# Editing a minibinder against macrophage migration inhibitory factor

The surface this binder covered on macrophage migration inhibitory factor (MIF) ran from the end of a helix into a loop bearing a proline and a tyrosine. Around it lay the target's N-terminus, neighbouring loops and the start of another helix. The binder, 85 residues long, met this patch with its third and fourth helices and the loop between them.

Target sequence: MPMFLVNTNVAKSDIPPALLSEATEELAKAMGKPVQYLAVHIIPDQLMMFGGKGDPCALCSLHSIGKMEGAQKRYSKLLCGLLNKHLGISPDRIYVNFFDMEAANVAWNNSTFG

Starting binder: GKKMLTKKELKKYAKEILEYFKNKEYEKAIKVLEEKFKGKEVGEKNKHVLDAFNWIRKNYSPEEIDDEIGEQLVEFFEFALKIIN

Here is the predicted structure of the unmutated complex.
């Protein structure tokens, strides 16, 4: 059940409305997880520096139950492509952290998945 | 007319689909999704699960499911069986 978080210094007014829906649909299809169990969260206007520079950048995490086991490169390419297309952030100014979650450590609807 | 699926029916079909995905019989898995869930309704507590099954049905043809996606779908159907209420 994927949870994608983006922190960026890109201004909120520069975030296209379509980014949320496109990230949801493309990530769901790439991961084999229905959109009903995805969350995408974009936090704009953050005080950030990458490589000692204040140019556009992003710090991201993708949490998912199970193991992404080798798919991380493919997911990174997809996610960086989306952020570049919609926000103009160069892929070399994006970190994506990947977290394989135990089902017992993710709760939804008053229960854990484990 | 359209028929409400019971909790028991929903679990039965989800188990069948899970077995087809586990056995890499993707054509059969998608066929069950199409035949058993298209145009059906469920009680409020299971609406989110049926919506997810219909999303899978609408977004994957059998040819689009490689073994990596198939394993992710196995994982999802195992979860779905735990949350059908």
């Amino acid at each position: 059940m994927p949870m994608f978080l983006v922190n960026t210094n890109v201004a909120k007014s520069d975030i296209p409305p379509a980014l949320l829906s496109e990230a949801t649909e493309e990530l769901a299809k790439a991961m084999g997880k229905p959109v009903q169990y995805l969350a995408v969260h974009i936090i704009p206007d953050q005080l950030m520096m990458f490589g000692g520079k204040g140019d556009p950048c992003a710090l991201c995490s993708l949490h998912s139950i199970g193991k992404m086991e080798g798919a991380q490169k493919r997911y990174s390419k997809l996610l960086c492509g989306l952020l570049n297309k919609h926000l103009g952030i160069s892929p070399d100014r994006i970190y994506v952290n990947f977290f394989d979650m135990e089902a017992a450590n993710v709760a939804w609807n008053n229960s854990t998945f484990g | 007319g359209k028929k409400m699926l019971t909790k028991k029916e929903l679990k039965k079909y989800a188990k069948e689909i899970l077995e087809y995905f586990k056995n890499k019989e993707y054509e059969k898995a998608i066929k069950v999704l199409e035949e058993k869930f298209k145009g059906k309704e469920v009680g409020e507590k299971n609406k989110h699960v049926l919506d997810a099954f219909n999303w899978i049905r609408k977004n994957y043809s059998p040819e689009e499911i490689d073994d990596e996606i198939g394993e992710q779908l196995v994982e999802f159907f195992e979860f779905a069986l735990k949350i059908i209420n």

Every structure and binding outcome here was computed rather than measured. In each round, a script made one edit to the best design so far, called the parent sequence.

## The near end of helix 4

Round 1 made the edit E68F, and the binder's predicted hold on the target became tighter. Binder Glu68 had formed a salt bridge with target Arg74. The phenylalanine instead lay against target Ala71, Arg74 and Tyr75, while binder Gln72 lost its hydrogen bond to target Lys33. Covering this patch with a ring was probably worth more than an ion pair that had to compete with water. E68F was carried forward.

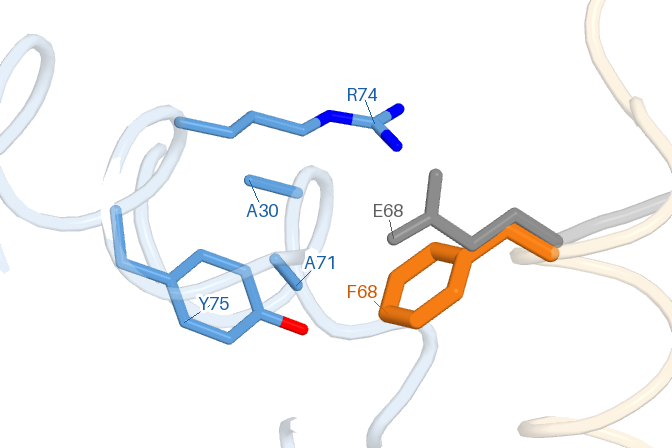
E68F, with the old side chain in gray, the new one in orange, and target Ala71, Arg74 and Tyr75 in blue. These views use one predicted model apiece and draw its polar contacts as dashes; the text counts only contacts that most of the models share.

## Helix 3 and the connecting loop

After W55K in round 2, predicted binding fell sharply. In helix 3, binder Trp55 had hydrogen-bonded to target Glu25 and rested on target Ala28, Lys29, Pro34 and Val35. The lysine variant could not be placed reliably on the target. Lysine can pair with glutamate, but it presumably could not replace the broad face of the indole ring.

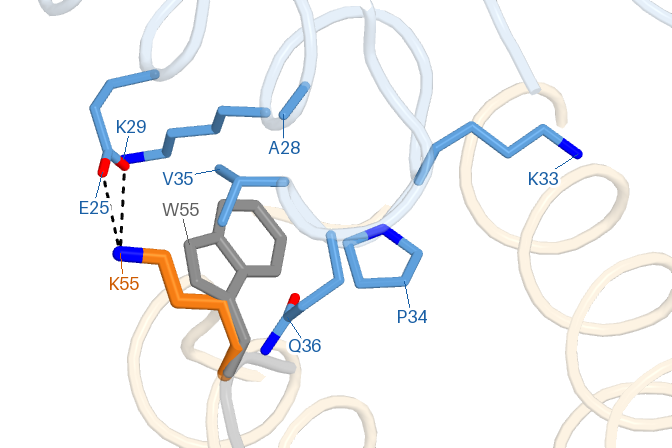
W55K beside target Glu25, Ala28, Lys29, Pro34 and Val35.

In round 3, the model said W55M greatly weakened the interface. Again, no trustworthy bound arrangement emerged. Methionine is nonpolar, but it has neither a flat ring nor a donor for target Glu25, which suggested that hydrophobicity alone was not enough. The parent sequence kept Trp55.

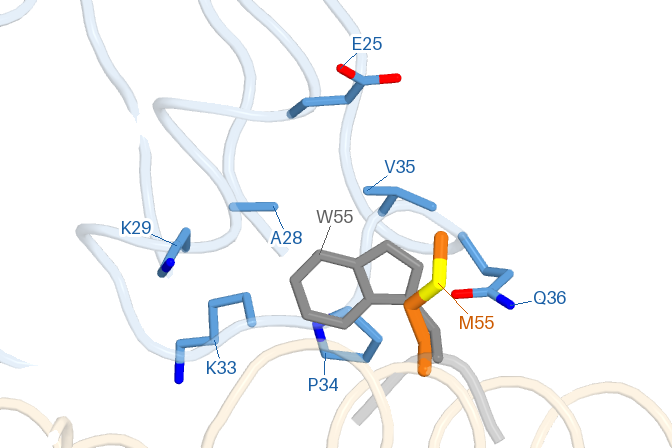
W55M among target Glu25, Ala28, Lys29, Pro34 and Val35.

With A52S in place in round 4, predicted binding was about the same as for the parent sequence. Binder Ala52, in helix 3, sat against target Pro34, Gln36 and Tyr37, and serine kept those neighbours. Its hydroxyl seemed small enough to fit but brought no evident benefit, so alanine stayed.

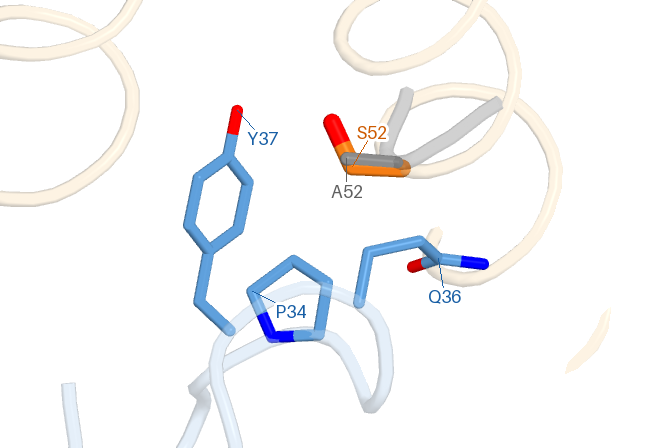
A52S facing target Pro34, Gln36 and Tyr37.

Round 5 brought Y60M, and the modelled grip loosened. Binder Tyr60, in the connecting loop, had leaned on target Lys29 and hydrogen-bonded to its backbone. Methionine touched target Gly32 instead, as did binder Leu73. Target Lys29 also lost a hydrogen bond from the backbone of binder Asn59 and a salt bridge with binder Glu64, so the tyrosine may have organized this whole corner. The edit was dropped.

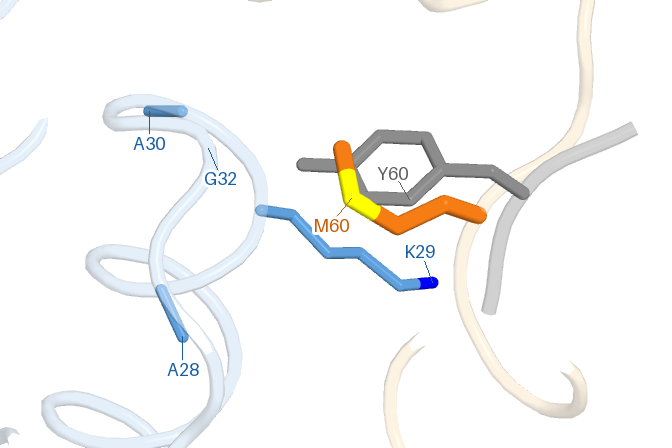
Y60M near target Ala28, Lys29, Ala30 and Gly32.

Binding after V49M in round 6 was predicted to improve. Binder Val49, in helix 3, had only grazed target Tyr37, whereas methionine settled against it. Binder Leu73 also gained contact with target Gly32. A longer, flexible side chain probably reached an aromatic surface for which valine was too short. V49M joined E68F in the parent sequence.

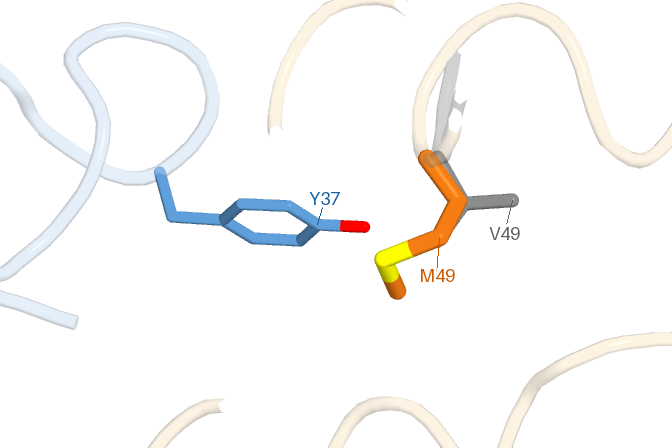
V49M next to target Tyr37.

## The middle of helix 4 and the loop before it

The model said F76N, in round 7, severely weakened the interface. Binder Phe76 had nestled against target Met1, Pro34 and Tyr37. Asparagine exchanged all that for a hydrogen bond to the backbone of target Gly32. Binder His48 and Met49 also came off target Tyr37, and binder Leu73 off target Gly32. A small polar group was apparently poor compensation for the lost nonpolar packing, and Phe76 stayed.

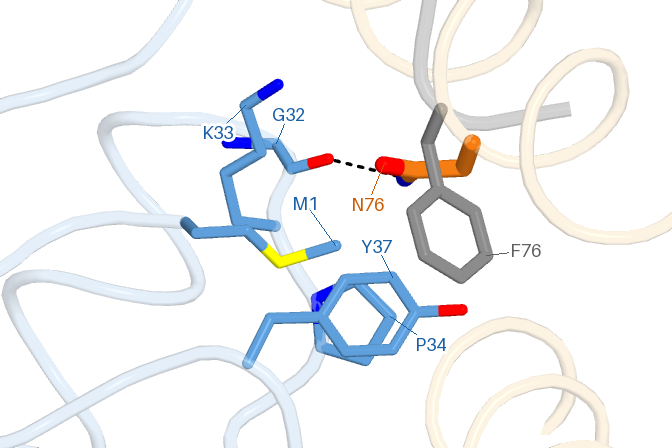
F76N with target Met1, Gly32, Pro34 and Tyr37.

With E75D in round 8, computed binding roughly matched that of the parent sequence. Binder Glu75 had formed a salt bridge with target Lys33, which the shorter aspartate hardly reached, and binder Leu73 lost contact with target Gly32. That salt bridge therefore seemed to contribute little. The edit was not kept.

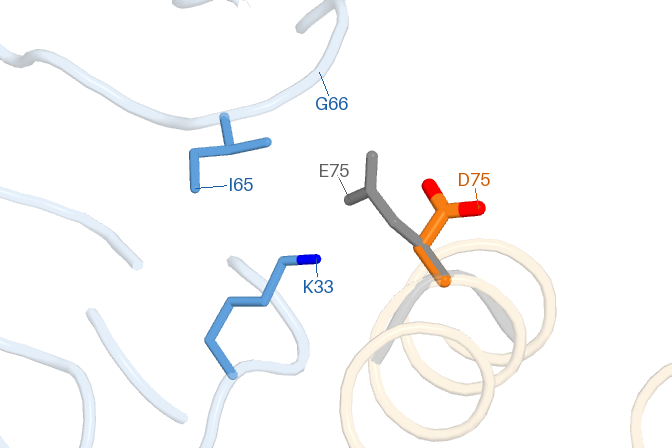
E75D near target Lys33, Ile65 and Gly66.

The edit in round 9 was Y60G, and the predicted hold became far looser. Glycine made no lasting contact where the tyrosine had held target Lys29. As with methionine, the bonds from binder Asn59 and Glu64 to that lysine disappeared, and this time binder Trp55 also lost its hydrogen bond to target Glu25. Having no side chain and a more flexible backbone may explain the larger penalty. Tyr60 was retained.

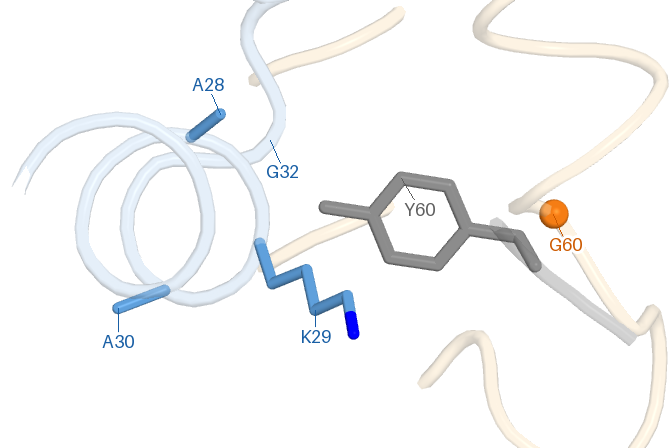
Y60G alongside target Ala28, Lys29, Ala30 and Gly32.

## Around target Tyr37 and Trp108

After I83V in round 10, predicted binding looked unchanged. Binder Ile83, at the far end of helix 4, had rested on target Tyr37, while valine only brushed target Trp108. Elsewhere, binder Ile69 replaced Leu73 against target Gly32, and binder Gln72 met target Lys33. These shifts may have offset the loss, or the original contact may have mattered little. Ile83 stayed.

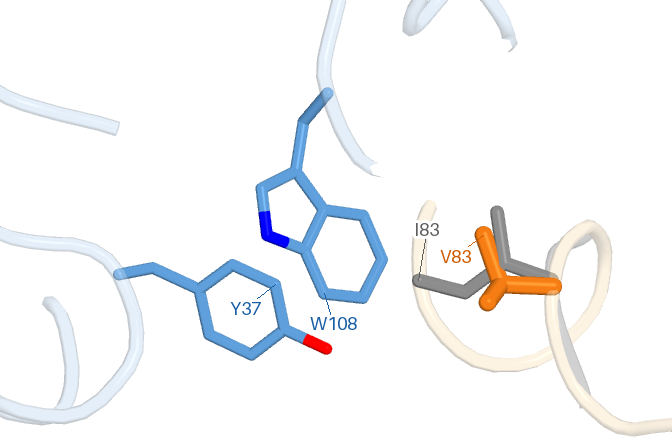
I83V with target Tyr37 and Trp108.

In round 11, the model said H48Q left the interface about as strong as before. Binder His48, in helix 3, had hydrogen-bonded to the backbone of target Gln36 and touched target Gln36, Tyr37 and Trp108. Glutamine preserved everything except the Trp108 contact, which binder Ile83 picked up. An amide could apparently do much of the imidazole's job, but the edit was not adopted.

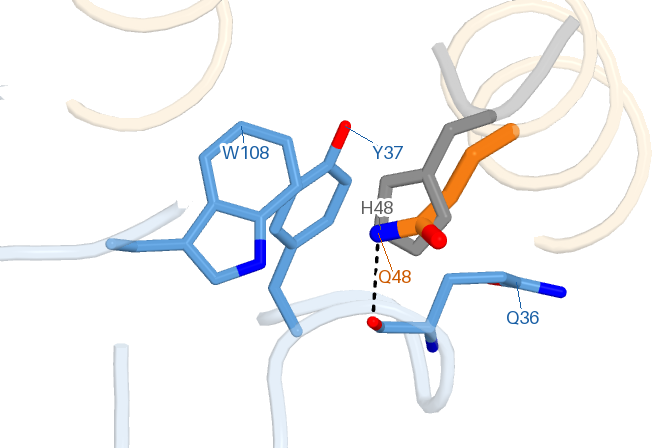
H48Q beside target Gln36, Tyr37 and Trp108.

With M49F in round 12, binding was predicted to be weaker than for the parent sequence. Where methionine had lain against target Tyr37, phenylalanine only skimmed that residue and target Trp108. Binder His48 moved its hydrogen bond from the target's Gln36 backbone to Tyr37, and binder Ile83 reached target Phe113. Taken with the valine result, this suggested that position 49 needed flexibility as well as length. Met49 stayed.

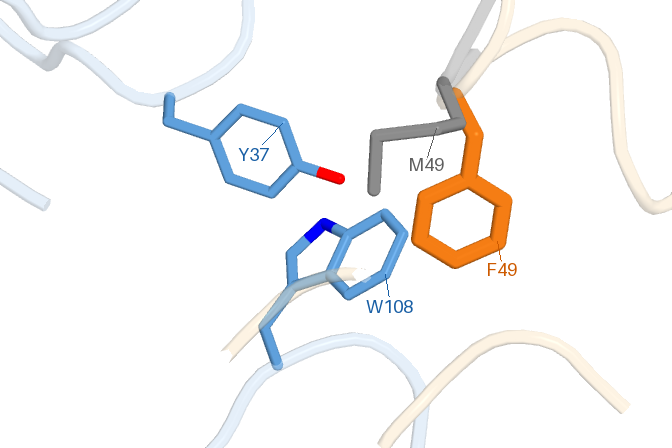
M49F near target Tyr37 and Trp108.

## Around target Pro34

Round 13 tried F76I, and the computed hold slackened. Isoleucine kept the phenylalanine's contacts with target Met1, Pro34 and Tyr37 and added target Lys33. However, binder Met49 parted from target Tyr37, binder Leu73 left target Gly32, and binder Trp55 lost its hydrogen bond to target Glu25. The penalty was milder than with asparagine, so nonpolar character probably supplied part of what was needed, and the ring's shape the rest. The edit was discarded.

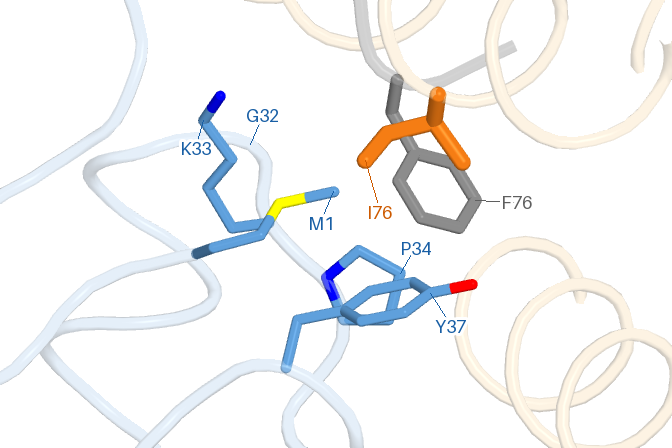
F76I among target Met1, Lys33, Pro34 and Tyr37.

Predicted binding after A52T in round 14 was reduced. Threonine touched target Pro34, Gln36 and Tyr37 just as alanine had, but its neighbours shifted. Binder Met49 lost target Tyr37, binder Asp51 stopped packing against target Gln36, and binder His48 switched its hydrogen bond from the target's Gln36 backbone to Tyr37. Since serine had been tolerated, threonine's extra methyl group likely crowded a tight space. Ala52 remained.

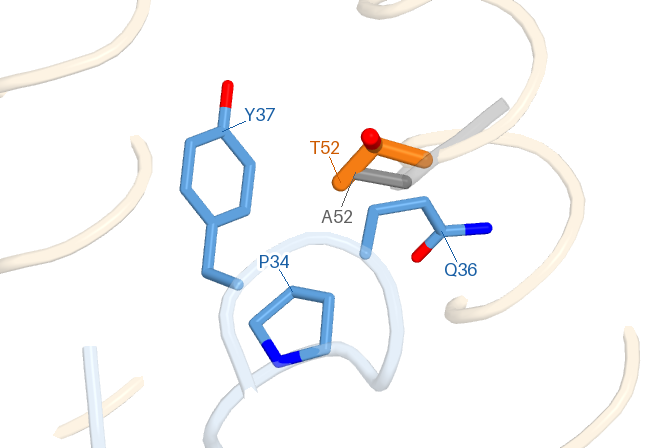
A52T opposite target Pro34, Gln36 and Tyr37.

According to the model, W55E in round 15 made the interface much weaker. Glutamate still touched target Pro34 and Val35 but gave up the tryptophan's contacts with target Glu25, Ala28 and Lys29. Binder His48, Met49 and Asp51 shifted as they had with A52T. New contacts from binder Tyr60 to the target's Gly32 backbone and from binder Ile69 to target Ala30 did not compensate.

Repulsion from target Glu25 may have contributed, but positive, neutral and negative replacements had all fared badly, pointing to the missing indole as the common cause. Trp55 was kept.

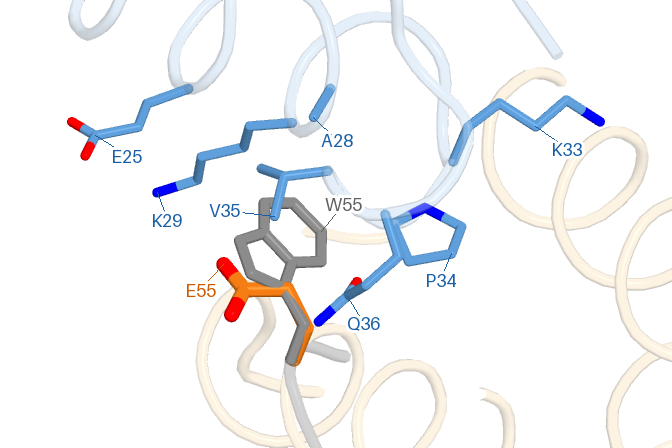
W55E with target Glu25, Ala28, Lys29, Pro34 and Val35.

## Along helix 4

With F68Y in round 16, expected binding stayed level with that of the parent sequence. Tyrosine kept the ring's contacts with target Ala71 and Tyr75 and added a hydrogen bond to the latter. It no longer rested on target Arg74, and binder Leu73 slipped off target Gly32. Either aromatic ring seemed to serve, and Phe68 stayed.

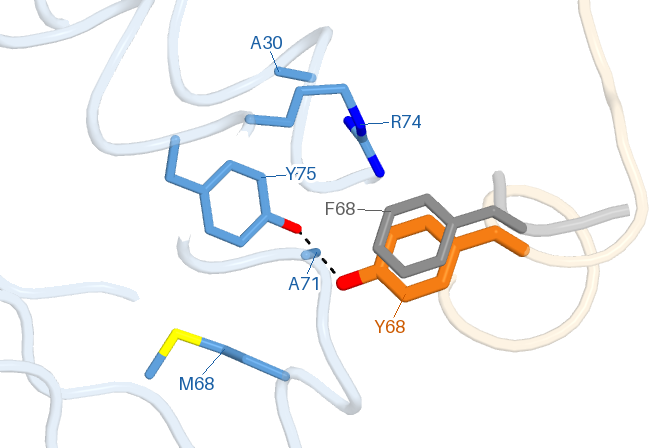
F68Y near target Ala71, Arg74 and Tyr75.

Round 17 introduced Q72G, and the predicted hold tightened. Binder Gln72 had lain against target Met31 and Gly32, which glycine scarcely touched. Next door, however, the backbone of binder Leu73 now hydrogen-bonded directly to the backbone of target Gly32. Binder Tyr60 gained a hydrogen bond to the target's Ala28 backbone and binder Phe68 reached target Gly70, although binder Phe76 lost target Met1.

Glycine usually destabilizes a helix, but here removing the side chain probably let the two backbones draw closer. Q72G entered the parent sequence.

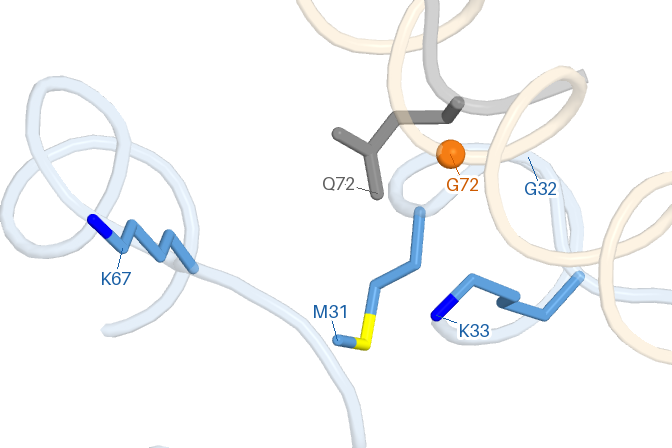
Q72G facing target Met31, Gly32, Lys33 and Lys67.

After K82L in round 18, modelled binding appeared unchanged. Binder Lys82 had made only glancing contact with target Phe113 and Gly114, and leucine merely grazed Phe113. The position was probably too peripheral for a nonpolar side chain to bury much surface, and the edit was left behind.

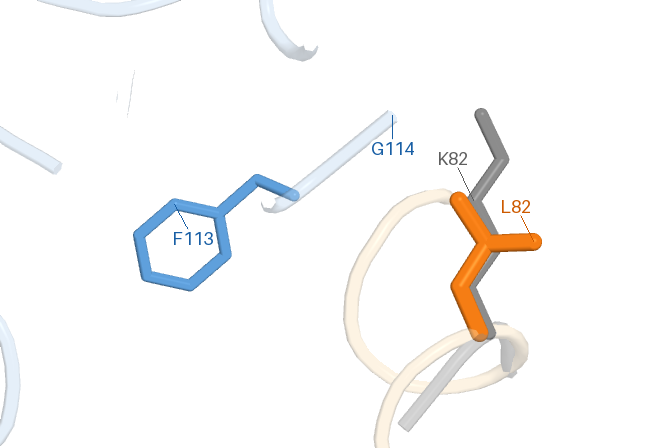
K82L beside target Phe113 and Gly114.

In round 19, the model said E75P drastically weakened the interface. Binder Glu75 had formed a salt bridge with target Lys33 and a hydrogen bond to the target's Lys67 backbone, whereas proline just brushed target Met1. Binder Phe68, Ile69 and Gly72 rearranged their contacts, binder Trp55 lost its bond to target Glu25, and binder Asp66 lost a salt bridge with target Arg74.

Aspartate had given up the Lys33 salt bridge without evident cost in an earlier parent sequence. The likelier problem was therefore proline itself, which lacks a backbone NH and tends to kink helices. The edit was rejected.

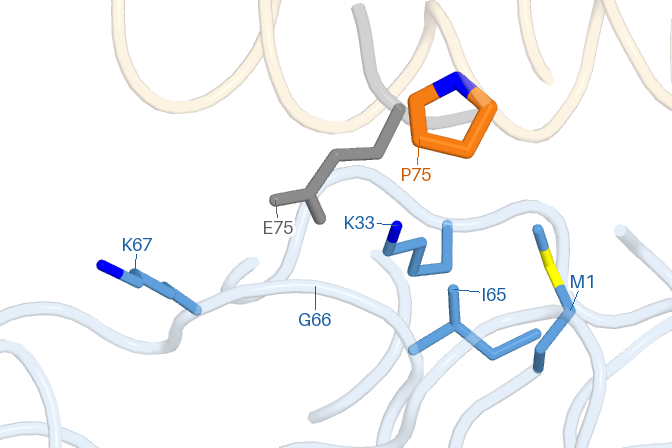
E75P with target Met1, Lys33 and Lys67.

## The whole interface

The best design combined V49M, E68F and Q72G. It was predicted to bind far better than the starting binder, with a confidently modelled interface.

Final binder: GKKMLTKKELKKYAKEILEYFKNKEYEKAIKVLEEKFKGKEVGEKNKHMLDAFNWIRKNYSPEEIDDFIGEGLVEFFEFALKIIN

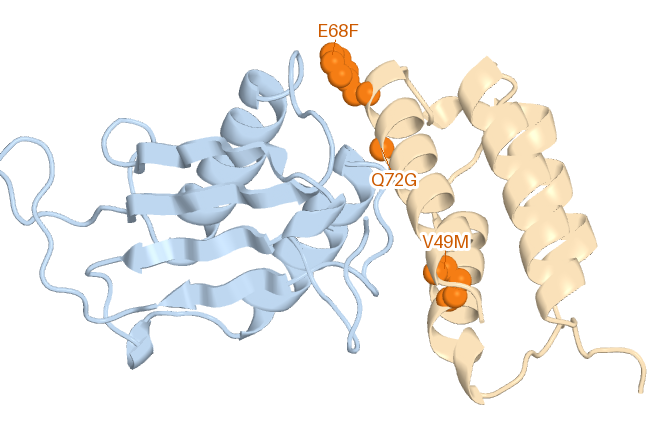
The final complex, with the target in pale blue, the binder in pale orange and the side chains that differ from the start as orange spheres.

The predictions favored a binder anchored by aromatic residues. Binder Trp55 spanned the surface from target Glu25 to Val35, binder Tyr60 held the backbone around target Lys29, and binder Phe76 covered target Pro34 and Tyr37. Every replacement tried at these positions lowered predicted binding.

Around those anchors, the predictions favored a flexible methionine at binder position 49 to reach target Tyr37, and an aromatic ring at 68 near target Ala71. Where the chains ran close together, they favored small residues: alanine or serine at 52 and glycine at 72. Binder positions 48, 75, 82 and 83 accepted glutamine, aspartate, leucine and valine, respectively, with little change.

On this computed evidence, a binder for this surface should keep its aromatic anchors and avoid a branched side chain at 52, a rigid ring at 49 and a proline in the middle of helix 4.